Student: How does an antibody grip a patch where greasy helix faces lie beside loops carrying both positive and negative charges? The target is a DUF6291 domain-containing protein from Dysosmobacter.

Target sequence: MENLKKSFVVYLDAYPHVLTLTPEERGQLFTCLFWYAGNAAGREHPMDVTAAGAQCRELSPRALMCFYFMADAIARDTEKWGEKRKSYQRSAAKRLERRQAFQGPGVDVYPTKAEEKALLGD

Starting antibody Fv, numbered sequentially along each chain: VH: EVQLVESGGGVVQPGGSLRLSCAASGFTFSDYIMHWVRQAPGKGLEWVSVIFVVLRRSYYADSVKGRFSISRDDSKNSLYLQMNSLRTEDTALYYCAKEPPLTSPEEVLYNIALDVWGQGTTVTVSS VL: QSVLTQPPSASGTPGQRVTISCSGSSSNIGSFGVNWYQQLPGTAPKLLIYSNNKRPSGVPDRFSGSKSGTSASLAISGLQSEDEADYYCAAADNPVKLVFGGGTKLTVL

Backbone model:
């Protein structure tokens, strides 16, 4: 199946979130976003952002949250390009539940500002 | 209709090598994270290895790290396990297994399930 | 030596309710979903419960799972002779690795 959409947009509001990451985390994040954008644009039925995040779960918790934030934008742009966007609200709810489940001993996981906006329904 | 069929098992001496194969059918193999799990005779299940789709990285149980190598060939719908420097404790029935479709709405990221398993291929390491 | 601890055996009579425990730690059961596998004699494991308490299609509702803290439980109500099998709990121990319990052999009298 040929990819109908040949590019994806990276929005500037992701910059503060990317800055929290190490160079290795940024490289892994970048690869996951390219994969998601190519698969979302290359499919008649794009992969849900939550499912895509599971494929990228080897990302650190911070990088994975950045992935969800940026992939939501990719999903919206791809849906607008092809028609409608239906998965955004489910994706925000799933990110909240997943992040709460990732708590480990001695590690406090705090939401970023972008995560707080998504969790609160910005 | 989803099927996984393992092959390549056999009898080898300690220090030997074997390559296991897992032929997949009935699903889009390139979309799924794949695992190897083993079961020694009369014993429980032991996770061995995983290979991811996106970053194409592989991870191993400590007991096999440095000796085993998991790989996949998406064009052939096949998963492989190269086993080197085999030890008697590697004697087991080796299963390949797939993770479920990633469209489930909740806890998919927090839950690593194996929904389809092959019937296994036997590896015996003895002198 | 399994990372998750299960009793080695359990038993019941037809129609009874049996529970099988699974004990782990904050790094596995405390942080990740619990799955249960049924292994009938001479067969491959079959996914019975995932995400603590969810059943795949085709698994009867007499099988149920629960999780509390670092422990999980599989319950089988209305026990039947075909439920005689080995049962394994499993969970992630980090985002890439799985750990299994040692297994519980269930005997139906």
């Amino acid at each position: 199946m040929e990819n109908l959409k040949k590019s994806f947009v990276v929005y500037l509001d992701a910059y503060p979130h990317v800055l929290t990451l190490t160079p290795e985390e940024r490289g892994q994040l970048f690869t996951c976003l390219f994969w998601y954008a190519g698969n979302a644009a290359g499919r008649e039925h794009p992969m849900d952002v939550t499912a895509a995040g599971a494929q990228c779960r080897e990302l650190s918790p911070r990088a994975l949250m950045c992935f969800y934030f940026m992939a939501d934008a990719i999903a919206r742009d791809t849906e607008k390009w092809g028609e409608k966007r239906k998965s955004y609200q489910r994706s925000a709810a799933k990110r909240l539940e997943r992040r709460q489940a990732f708590q480990g001993p001695g590690v406090d996981v705090y939401p970023t500002k972008a995560e707080e906006k998504a969790l609160l329904g910005d | 209709e989803v099927q996984l069929v393992e092959s390549g098992g056999g009898v080898v001496q300690p220090g030997g090598s074997l390559r296991l194969s897992c032929a997949a059918s009935g699903f889009t193999f390139s979309d799924y994270i794949m695992h190897w799990v083993r079961q020694a005779p009369g014993k429980g299940l032991e996770w061995v290895s995983v290979i991811f789709v996106v970053l194409r990285r592989s991870y191993y149980a400590d007991s096999v790290k440095g000796r085993f190598s998991i790989s996949r060939d998406d064009s052939k719908n096949s998963l492989y396990l190269q086993m080197n420097s085999l030890r008697t404790e590697d004697t087991a029935l080796y299963y390949c297994a797939k993770e479920p479709p990633l469209t489930s709405p909740e806890e998919v990221l927090y839950n690593i399930a194996l929904d389809v398993w092959g019937q296994g291929t036997t590896v015996t390491v003895s002198s | 030596q399994s990372v998750l601890t299960q009793p080695p055996s359990a038993s019941g009579t037809p129609g009874q309710r049996v529970t099988i425990s699974c004990s782990g730690s904050s790094s596995n059961i405390g942080s990740f979903g619990v799955n249960w596998y049924q292994q009938l004699p001479g067969t491959a494991p079959k996914l019975l419960i995932y995400s603590n308490n969810k059943r795949p299609s085709g698994v009867p509702d007499r099988f149920s799972g629960s999780k509390s803290g670092t422990s999980a439980s599989l319950a089988i109500s209305g026990l039947q002779s075909e439920d005689e099998a080995d049962y394994y709990c499993a969970a992630a121990d980090n985002p890439v690795k799985l750990v299994f319990g040692g297994g519980t052999k269930l005997t139906v009298l």

Tutor: It has to match shape and charge together. All structures and outcomes here are computed predictions, with no binding measured in the laboratory.

Student: What happens with heavy-chain I33Q/V54W/Y110R and light-chain P95E?

Tutor: Heavy-chain I33 rests on target Q55, V54 on target C32, W35, Q55 and C56, and Y110 has no steady partner. Light-chain P95 touches target R57 and forms a backbone hydrogen bond with it. The predicted effect is strongly negative, and no reliable pose emerges. Tryptophan may be too large for valine's place, though any of the mutations could be responsible.

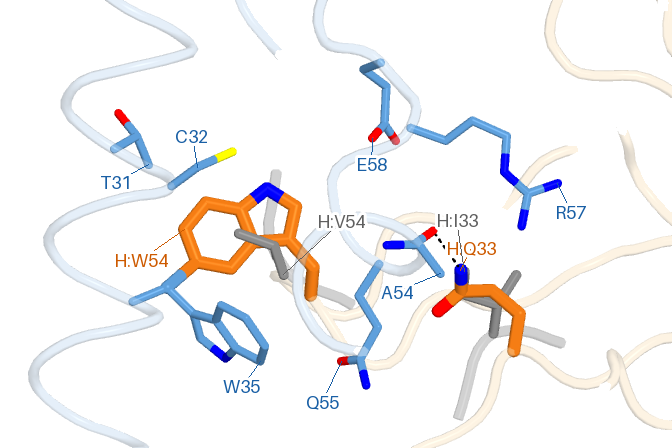
Heavy-chain V54W and I33Q near target C32, W35 and Q55, with old side chains gray, new ones orange and target residues blue. The close-ups each come from a single predicted structure, whose polar contacts are dashed; the description keeps to bonds found in a majority of the models.

Student: And heavy-chain D31G/V53S/L55F/P105S?

Tutor: D31 forms a salt bridge with target R43, V53 touches target Q55, L55 lies against target Q28, T31, C32 and E58, and P105 has no steady contact. The modelled interface deteriorates sharply, leaving the pose uncertain. Glycine cannot keep the salt bridge, and phenylalanine may crowd the helix.

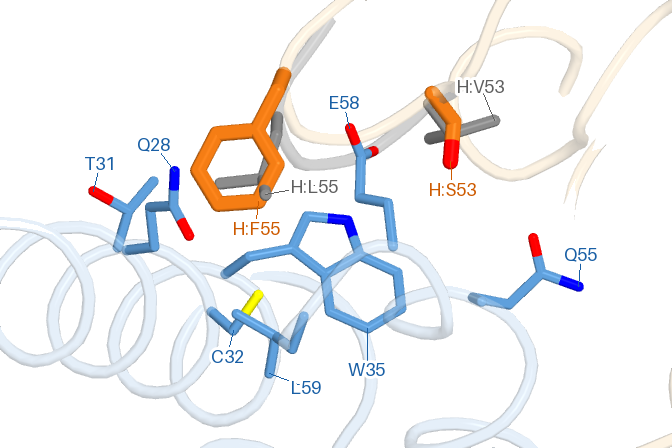
Heavy-chain L55F and V53S near target Q28, T31, C32 and Q55.

Student: What about heavy-chain I33T/E106N with light-chain S26Q/F32Y?

Tutor: Only heavy-chain I33 has a steady partner, target Q55. The predicted effect is negative. The threonine hydrogen-bonds to Q55, but the pose shifts and light-chain P95 stops packing against target R57. The new bonds perhaps fail to repay that rearrangement.

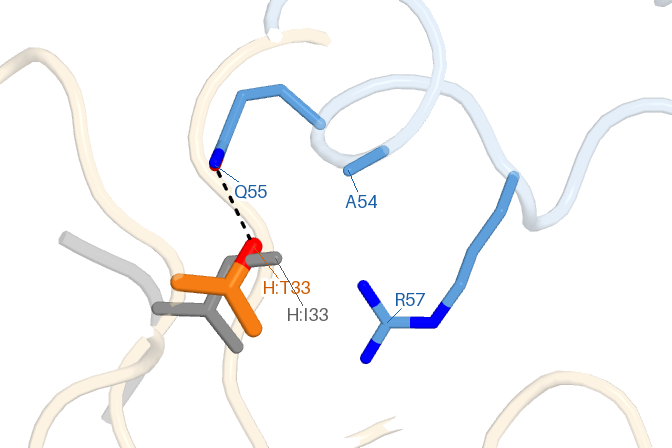
Heavy-chain I33T beside target A54, Q55 and R57.

Student: How about heavy-chain I33L/V53Q/V54A with light-chain P95R?

Tutor: All three heavy-chain residues touch target Q55, V54 also meets target C32, W35 and C56, and the proline sits on target R57. The modelled interface improves, making this the best design so far. In a shifted pose, heavy-chain L33 covers target A54 and Q55, Q53 grazes target W35 and Q55, and the alanine rests on W35. Light-chain R95 hydrogen-bonds to the backbone of target R57 and L59. A smaller residue against the helix and a long hydrogen-bond donor plausibly help, but neither is tested alone.

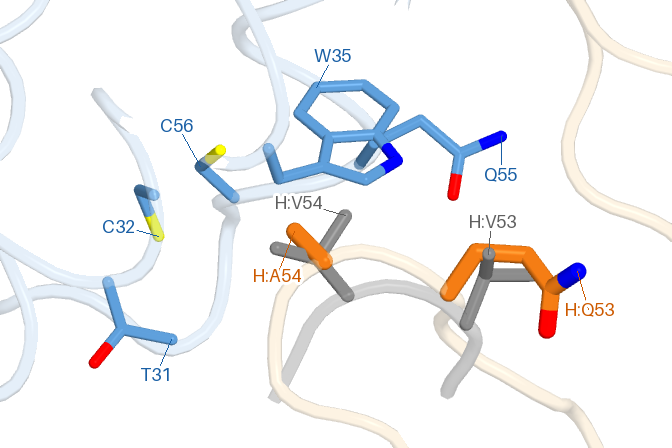
Heavy-chain V54A and V53Q near target C32, W35 and Q55.

Student: Building on that, what does heavy-chain A54F/E99D/P105E/I112E do?

Tutor: A54 touches target W35 and P105 target Y68, while E99 pairs with target R57 and I112 lies against it. The predicted effect is heavily negative, with no dependable pose. Phenylalanine may not fit, and the shorter aspartate may miss the arginine.

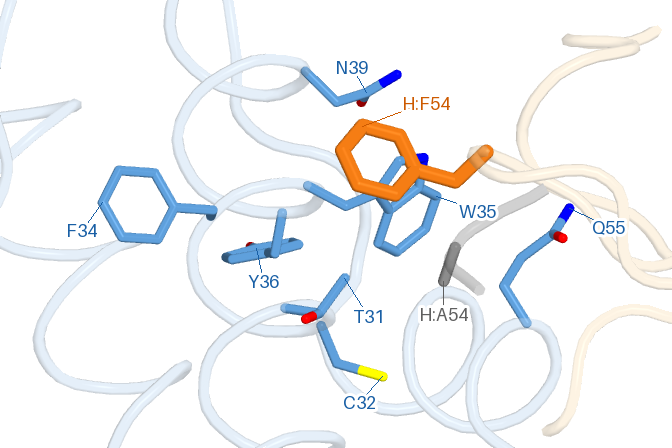
Heavy-chain A54F, laid onto the earlier pose, near target C32, W35 and Q55.

Student: And heavy-chain S30W/D31T/L55I with light-chain R95W?

Tutor: Heavy-chain S30 and D31 both bond to target R43, L55 touches target Q28, T31, C32 and E58, and light-chain R95 bonds to the target's backbone. The modelled interface deteriorates badly. The tryptophans find packing, heavy-chain W30 on target A40, R43 and M47, light-chain W95 on target P61. Yet those polar bonds vanish and the isoleucine loses T31, so added bulk seems a poor substitute.

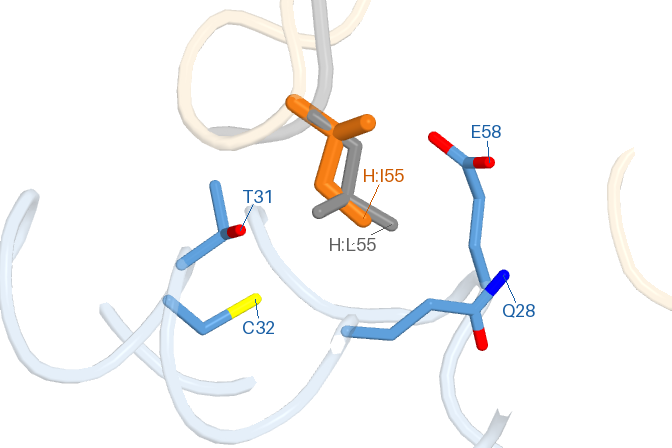
Heavy-chain L55I among target Q28, T31, C32 and E58.

Student: What of heavy-chain S30Y/L55I/Y59F?

Tutor: S30 hydrogen-bonds to target R43, Y59 to target E58, and L55 spans the helix and E58. Here the predicted effect is negative. The tyrosine at 30 lies on target R43 and M47, but both hydrogen bonds go, and the isoleucine and phenylalanine only brush the target. A looser hold on E58 is a likely contributor.

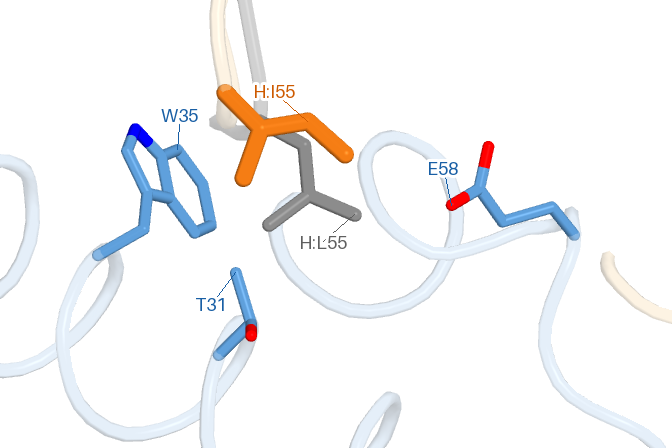
Heavy-chain L55I near target T31 and E58, with the old binder laid onto the new pose.

Student: And heavy-chain D31N/R57K/L102V?

Tutor: D31 forms a salt bridge with target R43, heavy-chain R57 forms one with target E58, and L102 touches target A54. The modelled interface holds about level, so these mutations are not kept. Asparagine still hydrogen-bonds to R43, lysine still touches E58, and valine meets target T50. Neither salt bridge seems essential when a similar contact replaces it.

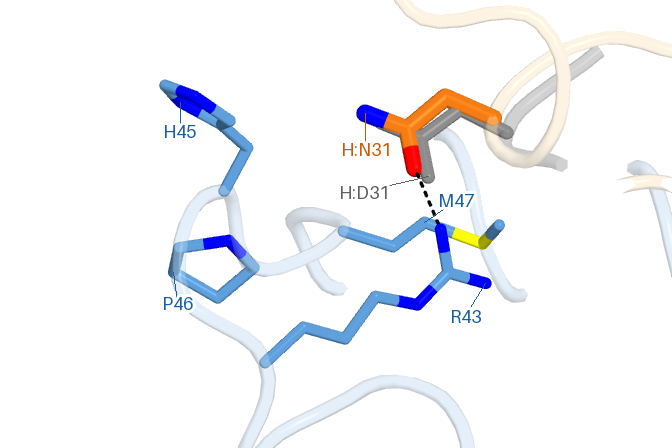
Heavy-chain D31N near target R43 and M47.

Student: What comes of heavy-chain L33V/F52L/P101Y?

Tutor: L33 touches target A54 and Q55, F52 spans target Q55, R57 and E58, and P101 has no steady partner. The predicted effect is positive, and this becomes the best design so far. Heavy-chain Y101 lies across target M47, D48 and A51, hydrogen-bonding to the D48 backbone. Valine keeps both contacts, leucine keeps only E58, and heavy-chain A54 gains a backbone-to-backbone hydrogen bond with target Q55. The tyrosine's new footing and a closer fit of the smaller residues may both contribute.

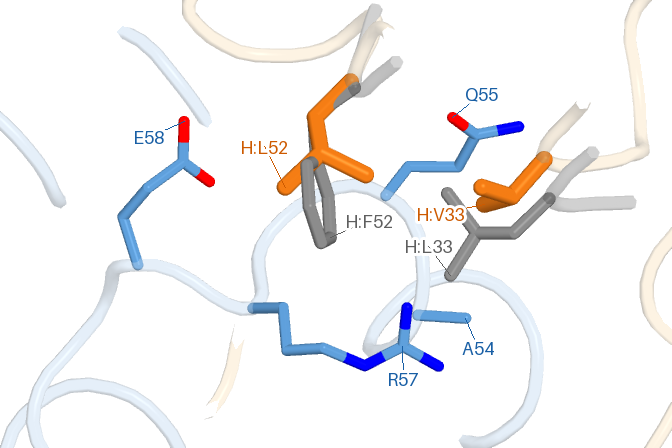
Heavy-chain F52L and L33V near target A54, Q55, R57 and E58.

Student: From there, what about heavy-chain E99R/Y101M/T103A?

Tutor: E99 pairs with target R57, Y101 covers target M47, D48 and A51, and T103 touches D48. The modelled interface deteriorates steeply, and no pose is trustworthy. Arginine facing arginine probably repels, and methionine lacks tyrosine's ring and hydroxyl.

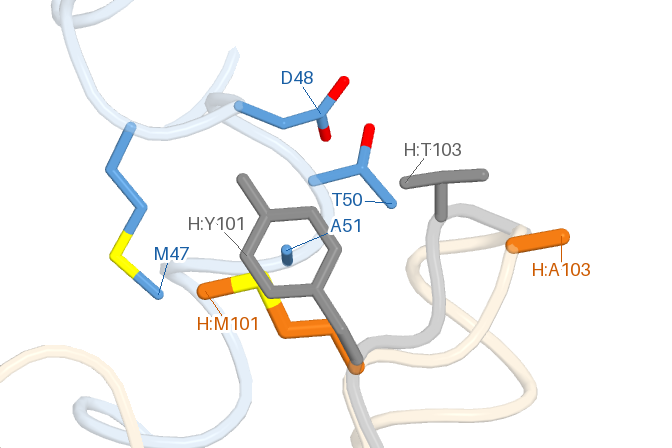
Heavy-chain Y101M and T103A, laid onto the earlier pose, near target M47, D48 and A51.

Student: And heavy-chain Q53F/R57Y/V108S?

Tutor: Q53 now hydrogen-bonds to target Q55, heavy-chain R57 skims target Q28 and E58, and V108 rests on target T50, G53 and A54. The predicted effect is severely negative, without a settled pose. Phenylalanine has no side-chain hydrogen bonds to offer, and serine presumably gives up nonpolar packing.

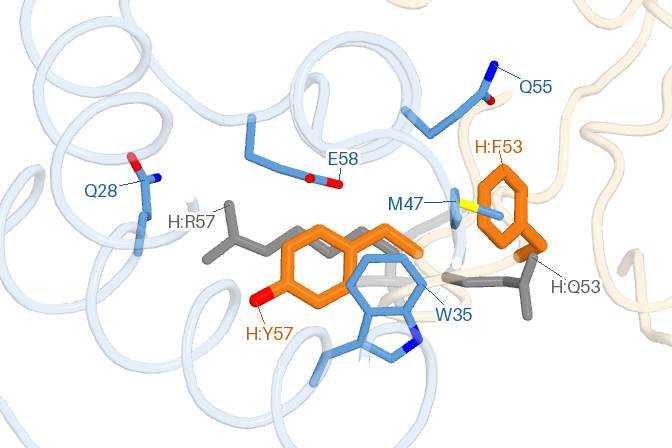
Heavy-chain Q53F and R57Y near target Q28, W35, Q55 and E58.

Student: How does heavy-chain V33L/L109P with light-chain R95Y fare?

Tutor: Heavy-chain V33 touches target A54 and Q55, L109 grazes target L64, and light-chain R95 now bonds to the backbone of target E58. The modelled interface deteriorates. Leucine keeps valine's partners and proline meets target R57 and L64, but tyrosine loses the arginine's bond. Heavy-chain A54 also loses its backbone bond to target Q55, and these losses may outweigh the added packing.

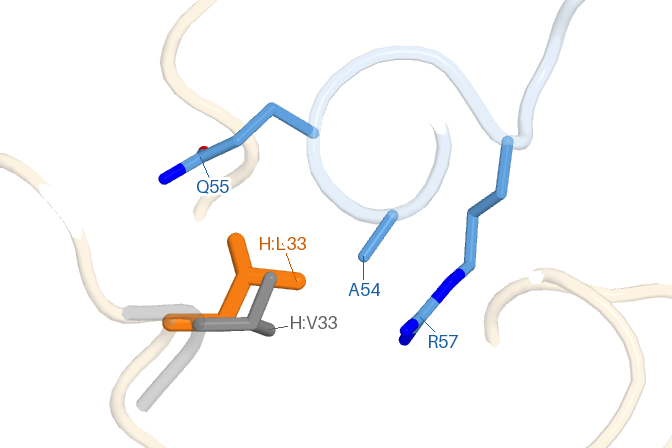
Heavy-chain V33L beside target A54, Q55 and R57.

Student: And heavy-chain Y32K/A54V/R57V/I112H?

Tutor: Y32 and heavy-chain R57 make only glancing contacts, A54 nestles against target C32, W35 and C56, and I112 touches target R57. A large negative effect is predicted, with no clear pose. The starting design accommodates valine at heavy-chain 54, so the closer fit may now exclude it, or the other mutations may be responsible.

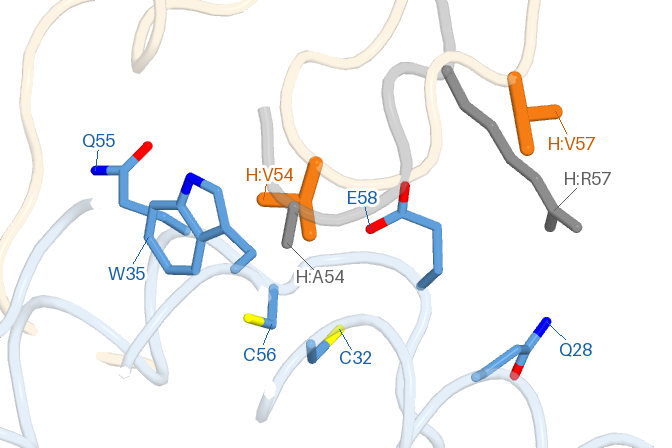
Heavy-chain A54V and R57V near target Q28, C32, W35, C56 and E58.

Student: What about heavy-chain L52P/Y59A/Y101H?

Tutor: L52 and Y59 hold target E58, and Y101 covers target M47, D48 and A51. The modelled interface deteriorates greatly and no convincing pose remains. Proline may distort the loop, alanine cannot supply the hydroxyl, and histidine has less reach.

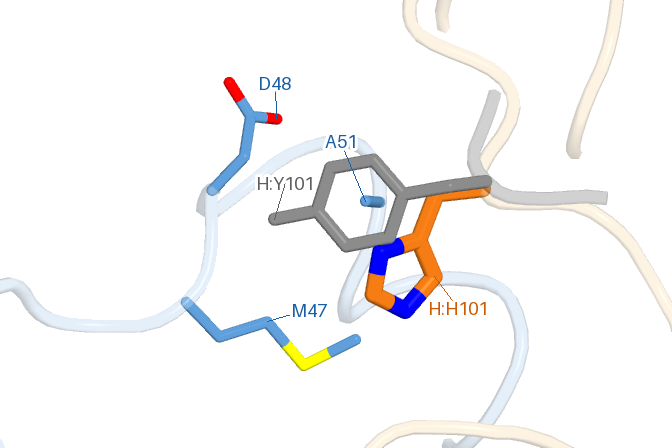
Heavy-chain Y101H, laid onto the earlier pose, near target M47, D48 and A51.

Student: Which design is best overall?

Tutor: The one carrying heavy-chain I33V/F52L/V53Q/V54A/P101Y and light-chain P95R. It is predicted to be far better than the start, with moderate confidence in its interface.

Its sequence: VH: EVQLVESGGGVVQPGGSLRLSCAASGFTFSDYVMHWVRQAPGKGLEWVSVILQALRRSYYADSVKGRFSISRDDSKNSLYLQMNSLRTEDTALYYCAKEPYLTSPEEVLYNIALDVWGQGTTVTVSS VL: QSVLTQPPSASGTPGQRVTISCSGSSSNIGSFGVNWYQQLPGTAPKLLIYSNNKRPSGVPDRFSGSKSGTSASLAISGLQSEDEADYYCAAADNRVKLVFGGGTKLTVL

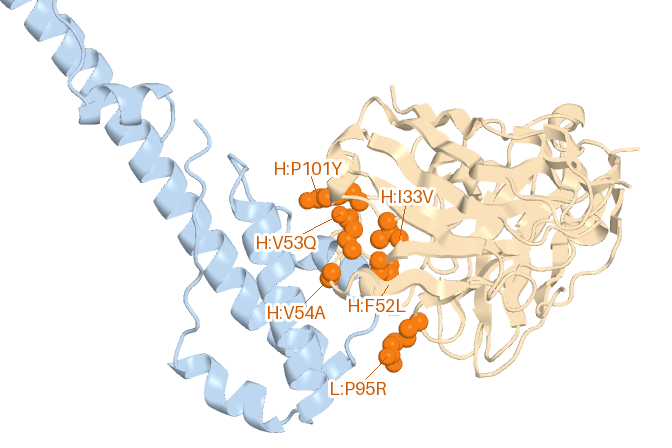
The whole final complex, with the target pale blue, the binder pale orange and side chains that differ from the start as orange spheres.

Student: So what does this target want?

Tutor: On the heavy chain, the predictions favor a small residue at 54 against target C32 and W35, leucine at 55 along that helix, and compact nonpolar residues at 33 and 52. They favor tyrosine at 101 over target M47, D48 and A51, and polar partners: aspartate or asparagine at 31 for target R43, glutamine at 53 for target Q55, tyrosine at 59 for target E58, and glutamate at 99 for target R57. Light-chain 95 suits an arginine reaching the target's backbone.

They disfavor aromatic bulk at heavy-chain 53 to 55, positive charge at heavy-chain 99, and trading established hydrogen bonds for larger greasy side chains. Since mutations always come in groups, each preference remains an inference.